Designing an antibody Fv against a HicB family antitoxin

The target is a type II toxin-antitoxin system HicB family antitoxin from Ignavibacteriota: MKKEYLIIVEKGKNNLSAYVPDLPGCIATAATEKELLKLMEEGIEIHISDMRQRGYRIPSPKTKGFKIETAA

The starting Fv, with heavy and light chains each numbered sequentially, is: VH: QVQLQQSGAELVKPGASVKLSCKASGYTFTRYLMNWVRQRPEQGLEWIGWILIQIGQTQYNEKFKGKATLTTDTSSSTAYMQLSRLTSEDSAVYFCARGTFFSGLPYWGQGTLVTVSA VL: DIVMTQSPATLSVTPGDRVSLSCRASQSIRSFLHWYQQKSHESPRLLIKYAKKLMSGIPSRFSGSGSGSDFTLSINSVEPEDVGVYYCQNSIPLSPTFGAGTKLELK

Folding the sequences together gives this model.
Amino acid sequence: MKKEYLIIVEKGKNNLSAYVPDLPGCIATAATEKELLKLMEEGIEIHISDMRQRGYRIPSPKTKGFKIETAA
Amino acid sequence: QVQLQQSGAELVKPGASVKLSCKASGYTFTRYLMNWVRQRPEQGLEWIGWILIQIGQTQYNEKFKGKATLTTDTSSSTAYMQLSRLTSEDSAVYFCARGTFFSGLPYWGQGTLVTVSA
Amino acid sequence: DIVMTQSPATLSVTPGDRVSLSCRASQSIRSFLHWYQQKSHESPRLLIKYAKKLMSGIPSRFSGSGSGSDFTLSINSVEPEDVGVYYCQNSIPLSPTFGAGTKLELK
């Protein structure tokens, strides 16, 4: 069953960082968005594999992101 | 630059508790894991746990559950570790170290020596 | 928990030697393996991240190799300043544990 986890990307001073609201500890930084998303995909996969090996339930994706336009 | 400044050495009696601090300085907008690591005399590095600073979520090495409690004060950019029911086995240097899932731990504090003596 | 096993425990060398330090994980950690150097009375220093990526400012004589569960830190020509203890660590969130370390010392 495919699952989709929301990734939040934040711009830092000299890099980008990302975290997964529904998977604590899955945090990465990188210089570019392309590099960051590749690291996050790989990191999520290995973290889920580790949880399965331990017999843990995999947290369901519960977080959604929306963009709301406001008056500047 | 990110710098981690740890609280000063502690001399305590068995059975007491101690609360160690680790203050991050430098300009950061990124989320991170603050790790705590023990090093007993002439021994290796032992991972104690981490705390996700922005939301306070923790993960502990099973060996340290009930011994260590990790907390944060985000307004002061400070992480804390409380060690409970101290024994001589807890005498060690305690490091804080900041990193992410992928980068390992590029930033380390200078360590806090805790000495437990009767 | 993920157990990180380092060998040898101690390695006695002469300057100029090529050395290899082994680290094995009890399960696959892909490339989420990091190497640290700790000199006497100092905090650990990150040398290599992601098994193979040398950190900025680290001499090119250091290199890392491996993936999955078997990893190696190599020093192609040891210098006296390399004396210290070397640790590997996985960064898997539930159990980011260290190996016991390899002490590098001069003969």

All structures and binding outcomes here come from computation, and none has been measured.

The first mutant is heavy Y32K+F101W. Heavy Y32 only grazes target I27, while heavy F101 packs against target C26, I27, G43 and I46 and shares a backbone hydrogen bond with I27. Swap in this pair and the Fv is predicted to bind much like its parent, the best design so far, which stays in place. The tryptophan lies against target G25, C26 and H47, the lysine finds no steady partner, and the pose shifts. New packing may offset the lost backbone bond.

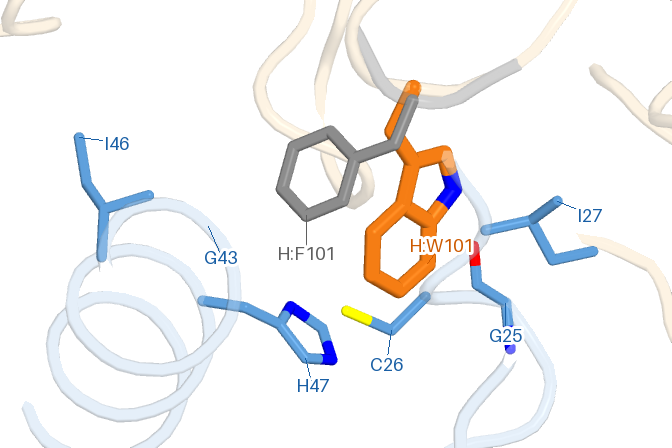
Heavy F101W near target C26, I27 and H47, with the old side chain gray, the new one orange and target residues blue. The close-ups each come from a single predicted structure, whose polar contacts are dashed; the text goes by what most predictions agree on, which may be fewer bonds.

In heavy Y27K + light S28E, both old residues are peripheral: the tyrosine brushes target K13 and the serine target I46. These swaps yield a binder modelled as equivalent to the parent, and are not kept. The lysine makes no lasting contact and the glutamate still only skims I46, so both probably lie too far out to matter much.

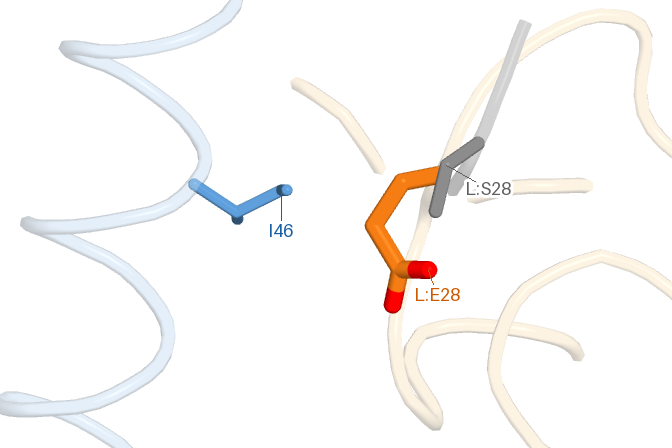
Light S28E beside target I46.

Heavy R31F replaces an arginine that forms a salt bridge with target E10 and a hydrogen bond with target Y19. Predicted binding after this swap is better than the parent's, and the mutant becomes the new parent. The ring rests against target E10, K11, G12, N15, L16 and S17, and its backbone hydrogen-bonds to S17. Heavy Q57 also gains a bond to the target G25 backbone. This broader fit seems to repay the lost charge pair.

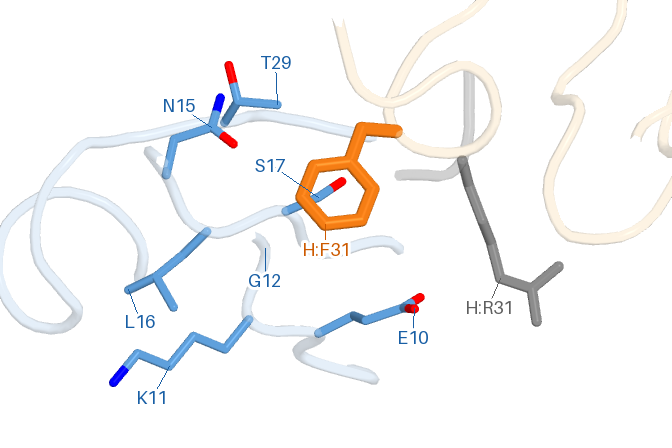
Heavy R31F among target E10, K11, G12, N15 and S17.

Heavy F101I+F102S removes adjacent rings from CDR-H3. The first touches target C26, I27 and G43, and the second target A28, L39, E42 and G43. The mutant is set against the parent, and its computed binding is superior, so both swaps are carried forward. Heavy I101 makes the backbone hydrogen bond with target I27, which the parent lacks, while heavy S102 just reaches target L39. Smaller side chains may let the loop settle along the target strand, although neither swap can be credited alone.

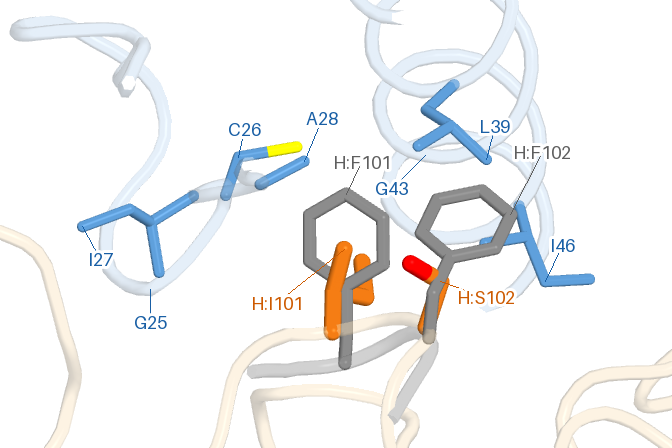
Heavy F101I+F102S against target I27, A28, L39 and G43.

Heavy T100W+I101F changes a threonine lying against target I27 and A28, together with the isoleucine that contacts target I27 and G43. This mutant's predicted binding underperforms the parent's, and it is dropped. The tryptophan reaches target S17 and T29, and the phenylalanine keeps the backbone bond. However, heavy F31 loses target K11 and G12, and heavy Y32 loses its hydrogen bond to target N15. The added bulk appears to displace neighbouring CDR-H1.

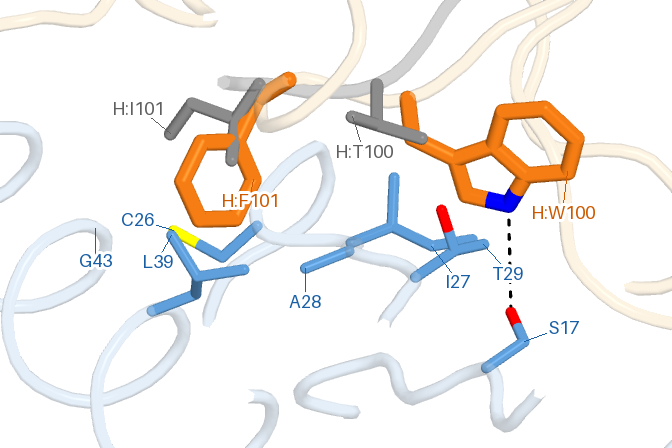
Heavy T100W+I101F with target S17, I27, A28, T29 and G43.

Heavy Q54R alters a CDR-H2 glutamine that leans on target Y19. If this swap is engineered in, the target is expected to find the Fv an essentially unchanged partner, so the parent stands. The arginine keeps Y19 and adds a salt bridge with target E10, while heavy Q57 loses a bond to the target P21 backbone. Surface charge pairs often barely repay the water they displace, which may apply here.

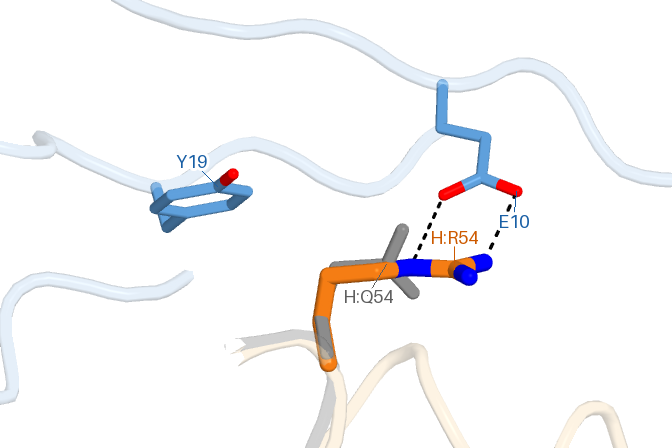
Heavy Q54R beside target E10 and Y19.

Light R30Y+F32A falls in CDR-L1, facing a target helix. The arginine pairs with target E45 and touches I46, while the phenylalanine covers target E42, G43 and I46. Make these swaps and the Fv ends up a weaker predicted binder, so neither is retained. The tyrosine hydrogen-bonds to target S49, but the alanine scarcely reaches I46, and light D1 and Y50 lose their bonds to target R54 and E42. Uncovering the helix and losing salt bridges could both contribute.

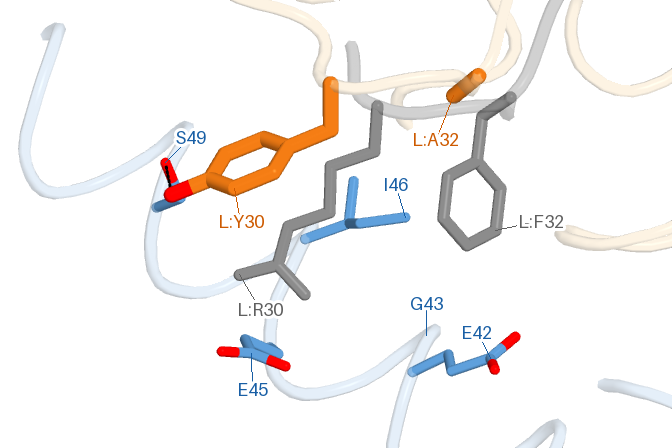
Light R30Y+F32A along target E42, G43, E45, I46 and S49.

Heavy F31Y+L33S changes the ring lying against target E10, K11, G12, N15 and S17, and the leucine resting on target I27. The pair yields a far looser binder in the model and is discarded. The tyrosine retains only E10, the serine hardly meets I27, and heavy Q57 loses its bonds to the target backbone. The ring's extra hydroxyl may fit poorly, or serine may leave the hydrophobic I27 uncovered; this mutant cannot separate the two.

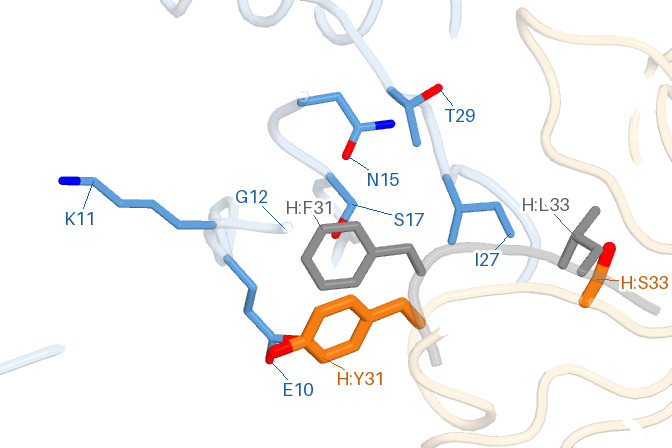
Heavy F31Y+L33S near target E10, S17 and I27.

Heavy T100Q, on its own, lengthens the side chain that sits against target I27 and A28. Computed binding after the swap is far worse than the parent's, so threonine stays. The glutamine hydrogen-bonds to the side chain and backbone of target T29 but leaves I27. A compact, branched residue probably fits this space in a way that added hydrogen bonds cannot replace.

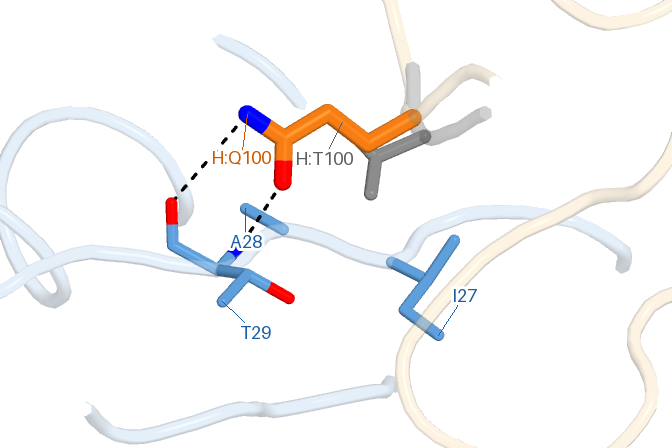
Heavy T100Q over target I27, A28 and T29.

Heavy F31R+L52D returns arginine in place of the ring beside target E10 and S17, and puts aspartate where a CDR-H2 leucine touches target I27. Set against the parent, this mutant shows superior predicted binding and becomes the new parent. Heavy R31 regains its salt bridge with E10, and heavy D52 hydrogen-bonds to the target G25 backbone as heavy Q57 lets go of it. Heavy I55 now packs against target P21 and P24. Since phenylalanine was preferred to arginine earlier, the aspartate may help by reseating CDR-H2, but it is not tested alone.

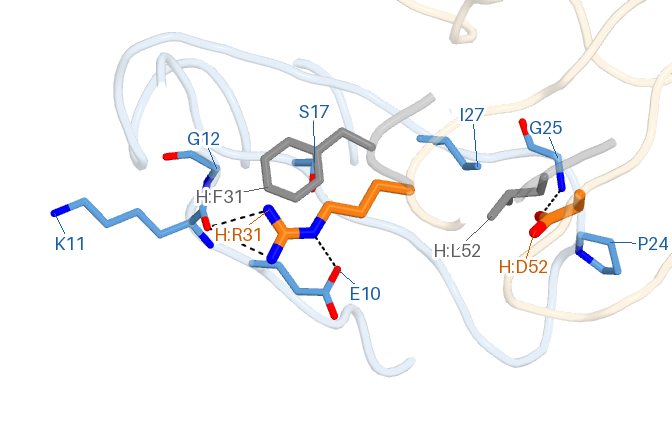
Heavy F31R+L52D with target E10, P24, G25 and I27.

Heavy T100W+S102L enlarges two CDR-H3 residues. In this parent the threonine touches target I27, while the serine meets target A28 and L39 and bonds to the T29 backbone. The mutant's modelled binding falls far short of the parent's, and it is set aside. The tryptophan spreads over target S17, I27, A28 and T29, the leucine pairs its backbone with I27, and heavy S103 takes the T29 bond. The loop seems to slip along the strand, and heavy D52 loses its hold on target G25.

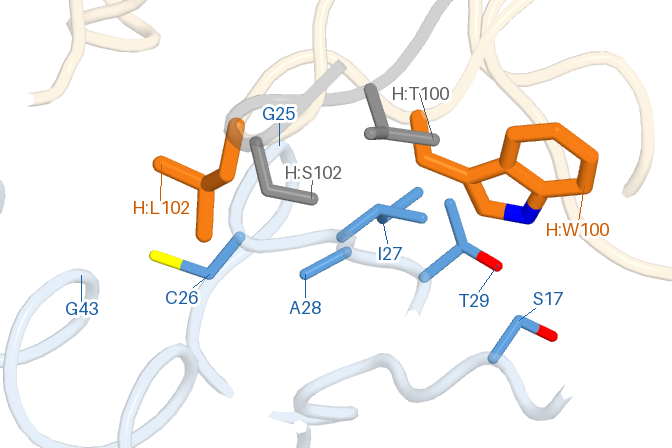
Heavy T100W+S102L across target S17, I27, A28 and T29.

Heavy L33N + light S28G replaces a leucine packed against target G25 and I27 and a serine skimming target I46. With these swaps built in, the target is predicted to find the Fv much the same partner, and the parent is retained. The asparagine hydrogen-bonds to the G25 backbone, perhaps making up for the lost hydrophobic contact. The glycine remains at the margin.

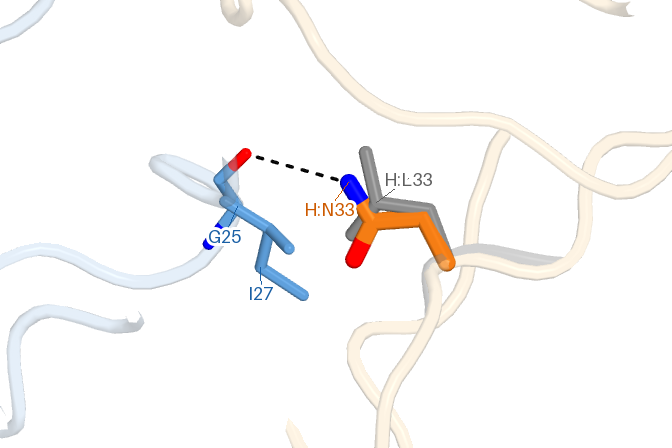
Heavy L33N beside target G25 and I27.

Heavy T100F + light L94S changes the threonine on target I27 and a CDR-L3 leucine nestled among target H47, M51, R54 and Y56. Swap in both and the Fv ends up a far weaker binder by prediction, leaving the parent in place. The phenylalanine covers target I27, A28 and T29, while the serine trades the leucine's packing for a hydrogen bond to target D50. Crowding at heavy 100 would match the earlier mutants, although the vacated patch may also be costly.

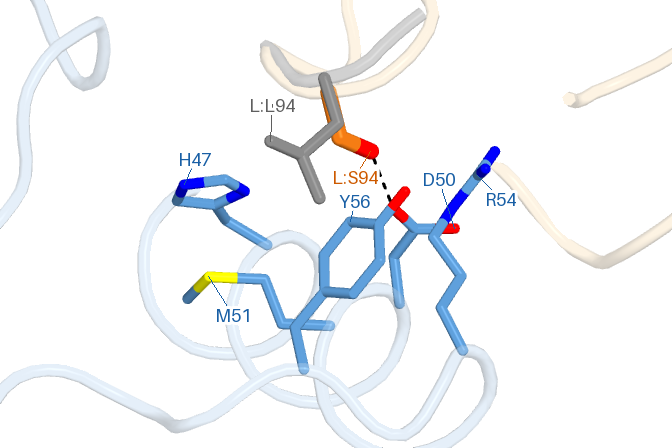
Light L94S among target H47, D50, M51, R54 and Y56.

Light S28K+L94V combines a swap at the serine grazing target I46 with a shortening of that same leucine on target H47, M51, R54 and Y56. The pair yields a binder computed to be equivalent to the parent, and is not adopted. The lysine stays marginal and the valine touches only R54, suggesting that the leucine's full reach is dispensable.

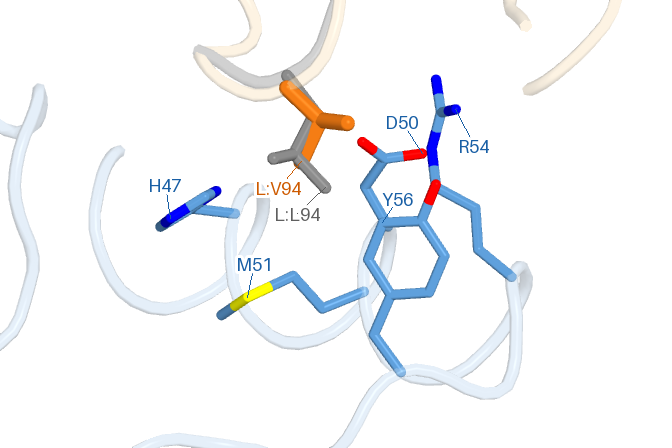
Light L94V near target H47, M51, R54 and Y56.

Light Y50R+L94I varies this leucine again, along with a CDR-L2 tyrosine that lies on target L39 and hydrogen-bonds to target E42. Expected binding after these swaps is on par with that of the parent, which stays. Isoleucine preserves the leucine's contacts. The arginine keeps L39 and pairs with target E35, but light K53 loses its own salt bridge to E35, so one charge pair apparently just replaces another.

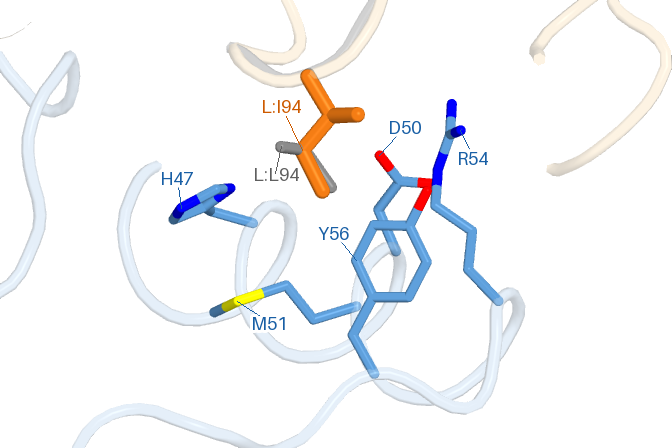
Light L94I facing target H47, M51, R54 and Y56.

Heavy S102F + light S31T replaces two serines. The heavy one contacts target A28, L39 and the T29 backbone, while the light one brushes target E42. Compared with the parent, the mutant has inferior predicted binding and is not kept. The ring meets target A28, L39 and G43, but the T29 bond disappears, as does the backbone bond between heavy I101 and target I27. The threonine remains peripheral, so bulk at heavy 102 is the likelier cause, though it is not isolated.

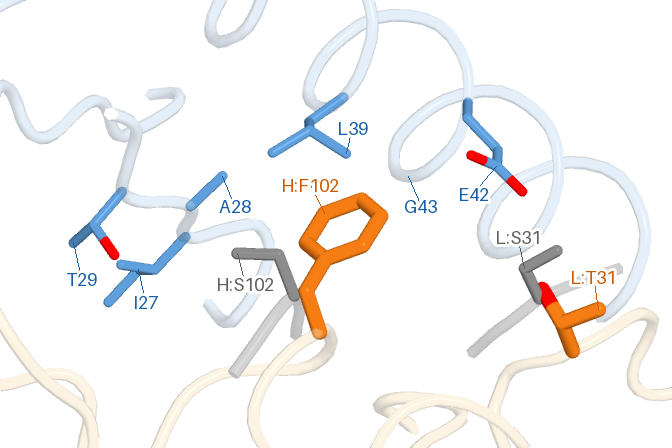
Heavy S102F + light S31T with target A28, T29, L39, E42 and G43.

Heavy Y32L+T100Q replaces a tyrosine resting on target T29 and the threonine on target I27. This mutant's computed binding greatly underperforms the parent's, and it is rejected. The complex cannot be placed with confidence, so contacts offer no explanation. The result does agree with the large predicted loss from heavy T100Q alone.

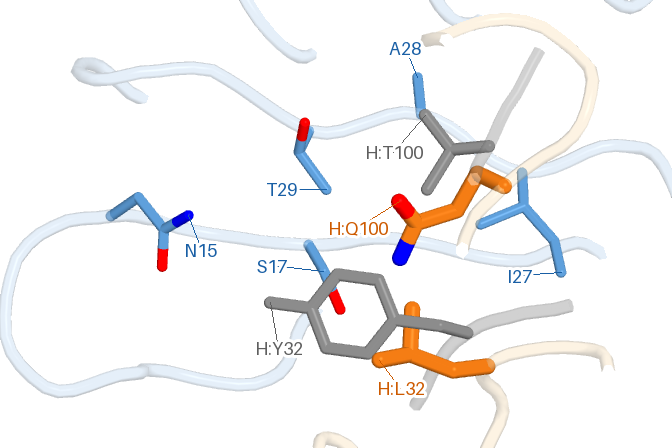
Heavy Y32L+T100Q near target I27, A28 and T29.

The best design overall carries heavy L52D+F101I+F102S, with heavy R31 restored and the light chain unchanged. It is predicted to bind far better than the starting Fv, and its interface is modelled with confidence. Its sequence is: VH: QVQLQQSGAELVKPGASVKLSCKASGYTFTRYLMNWVRQRPEQGLEWIGWIDIQIGQTQYNEKFKGKATLTTDTSSSTAYMQLSRLTSEDSAVYFCARGTISSGLPYWGQGTLVTVSA VL: DIVMTQSPATLSVTPGDRVSLSCRASQSIRSFLHWYQQKSHESPRLLIKYAKKLMSGIPSRFSGSGSGSDFTLSINSVEPEDVGVYYCQNSIPLSPTFGAGTKLELK

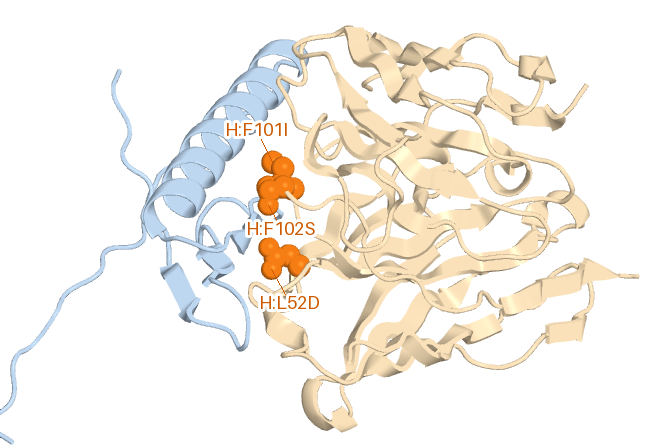
The final complex, with the target pale blue, the binder pale orange and side chains that differ from the start as orange spheres.

The predictions favor, above all, a compact CDR-H3 along the target strand from I27 to T29. That means threonine at heavy 100, with isoleucine at heavy 101 and serine at heavy 102 together allowing hydrogen bonds to the target backbone. Nearby, they favor heavy D52 bonding to the target G25 backbone, in combination with heavy R31 paired to target E10. Heavy 33 appears to accept either leucine's packing or asparagine's hydrogen bond.

On the light chain, the predictions favor keeping positively charged R30 and aromatic F32 against the target helix around E45 and I46. Light 94 tolerates leucine, isoleucine or valine, and light 28 seems indifferent to charge. The things to avoid are larger residues at heavy 100, renewed bulk at heavy 102 and, on the evidence of paired swaps only, serine at heavy 33 or light 94. Extra hydrogen bonds or salt bridges are not enough to improve predicted binding; what this target appears to reward is side chains that let the loops lie close against its backbone.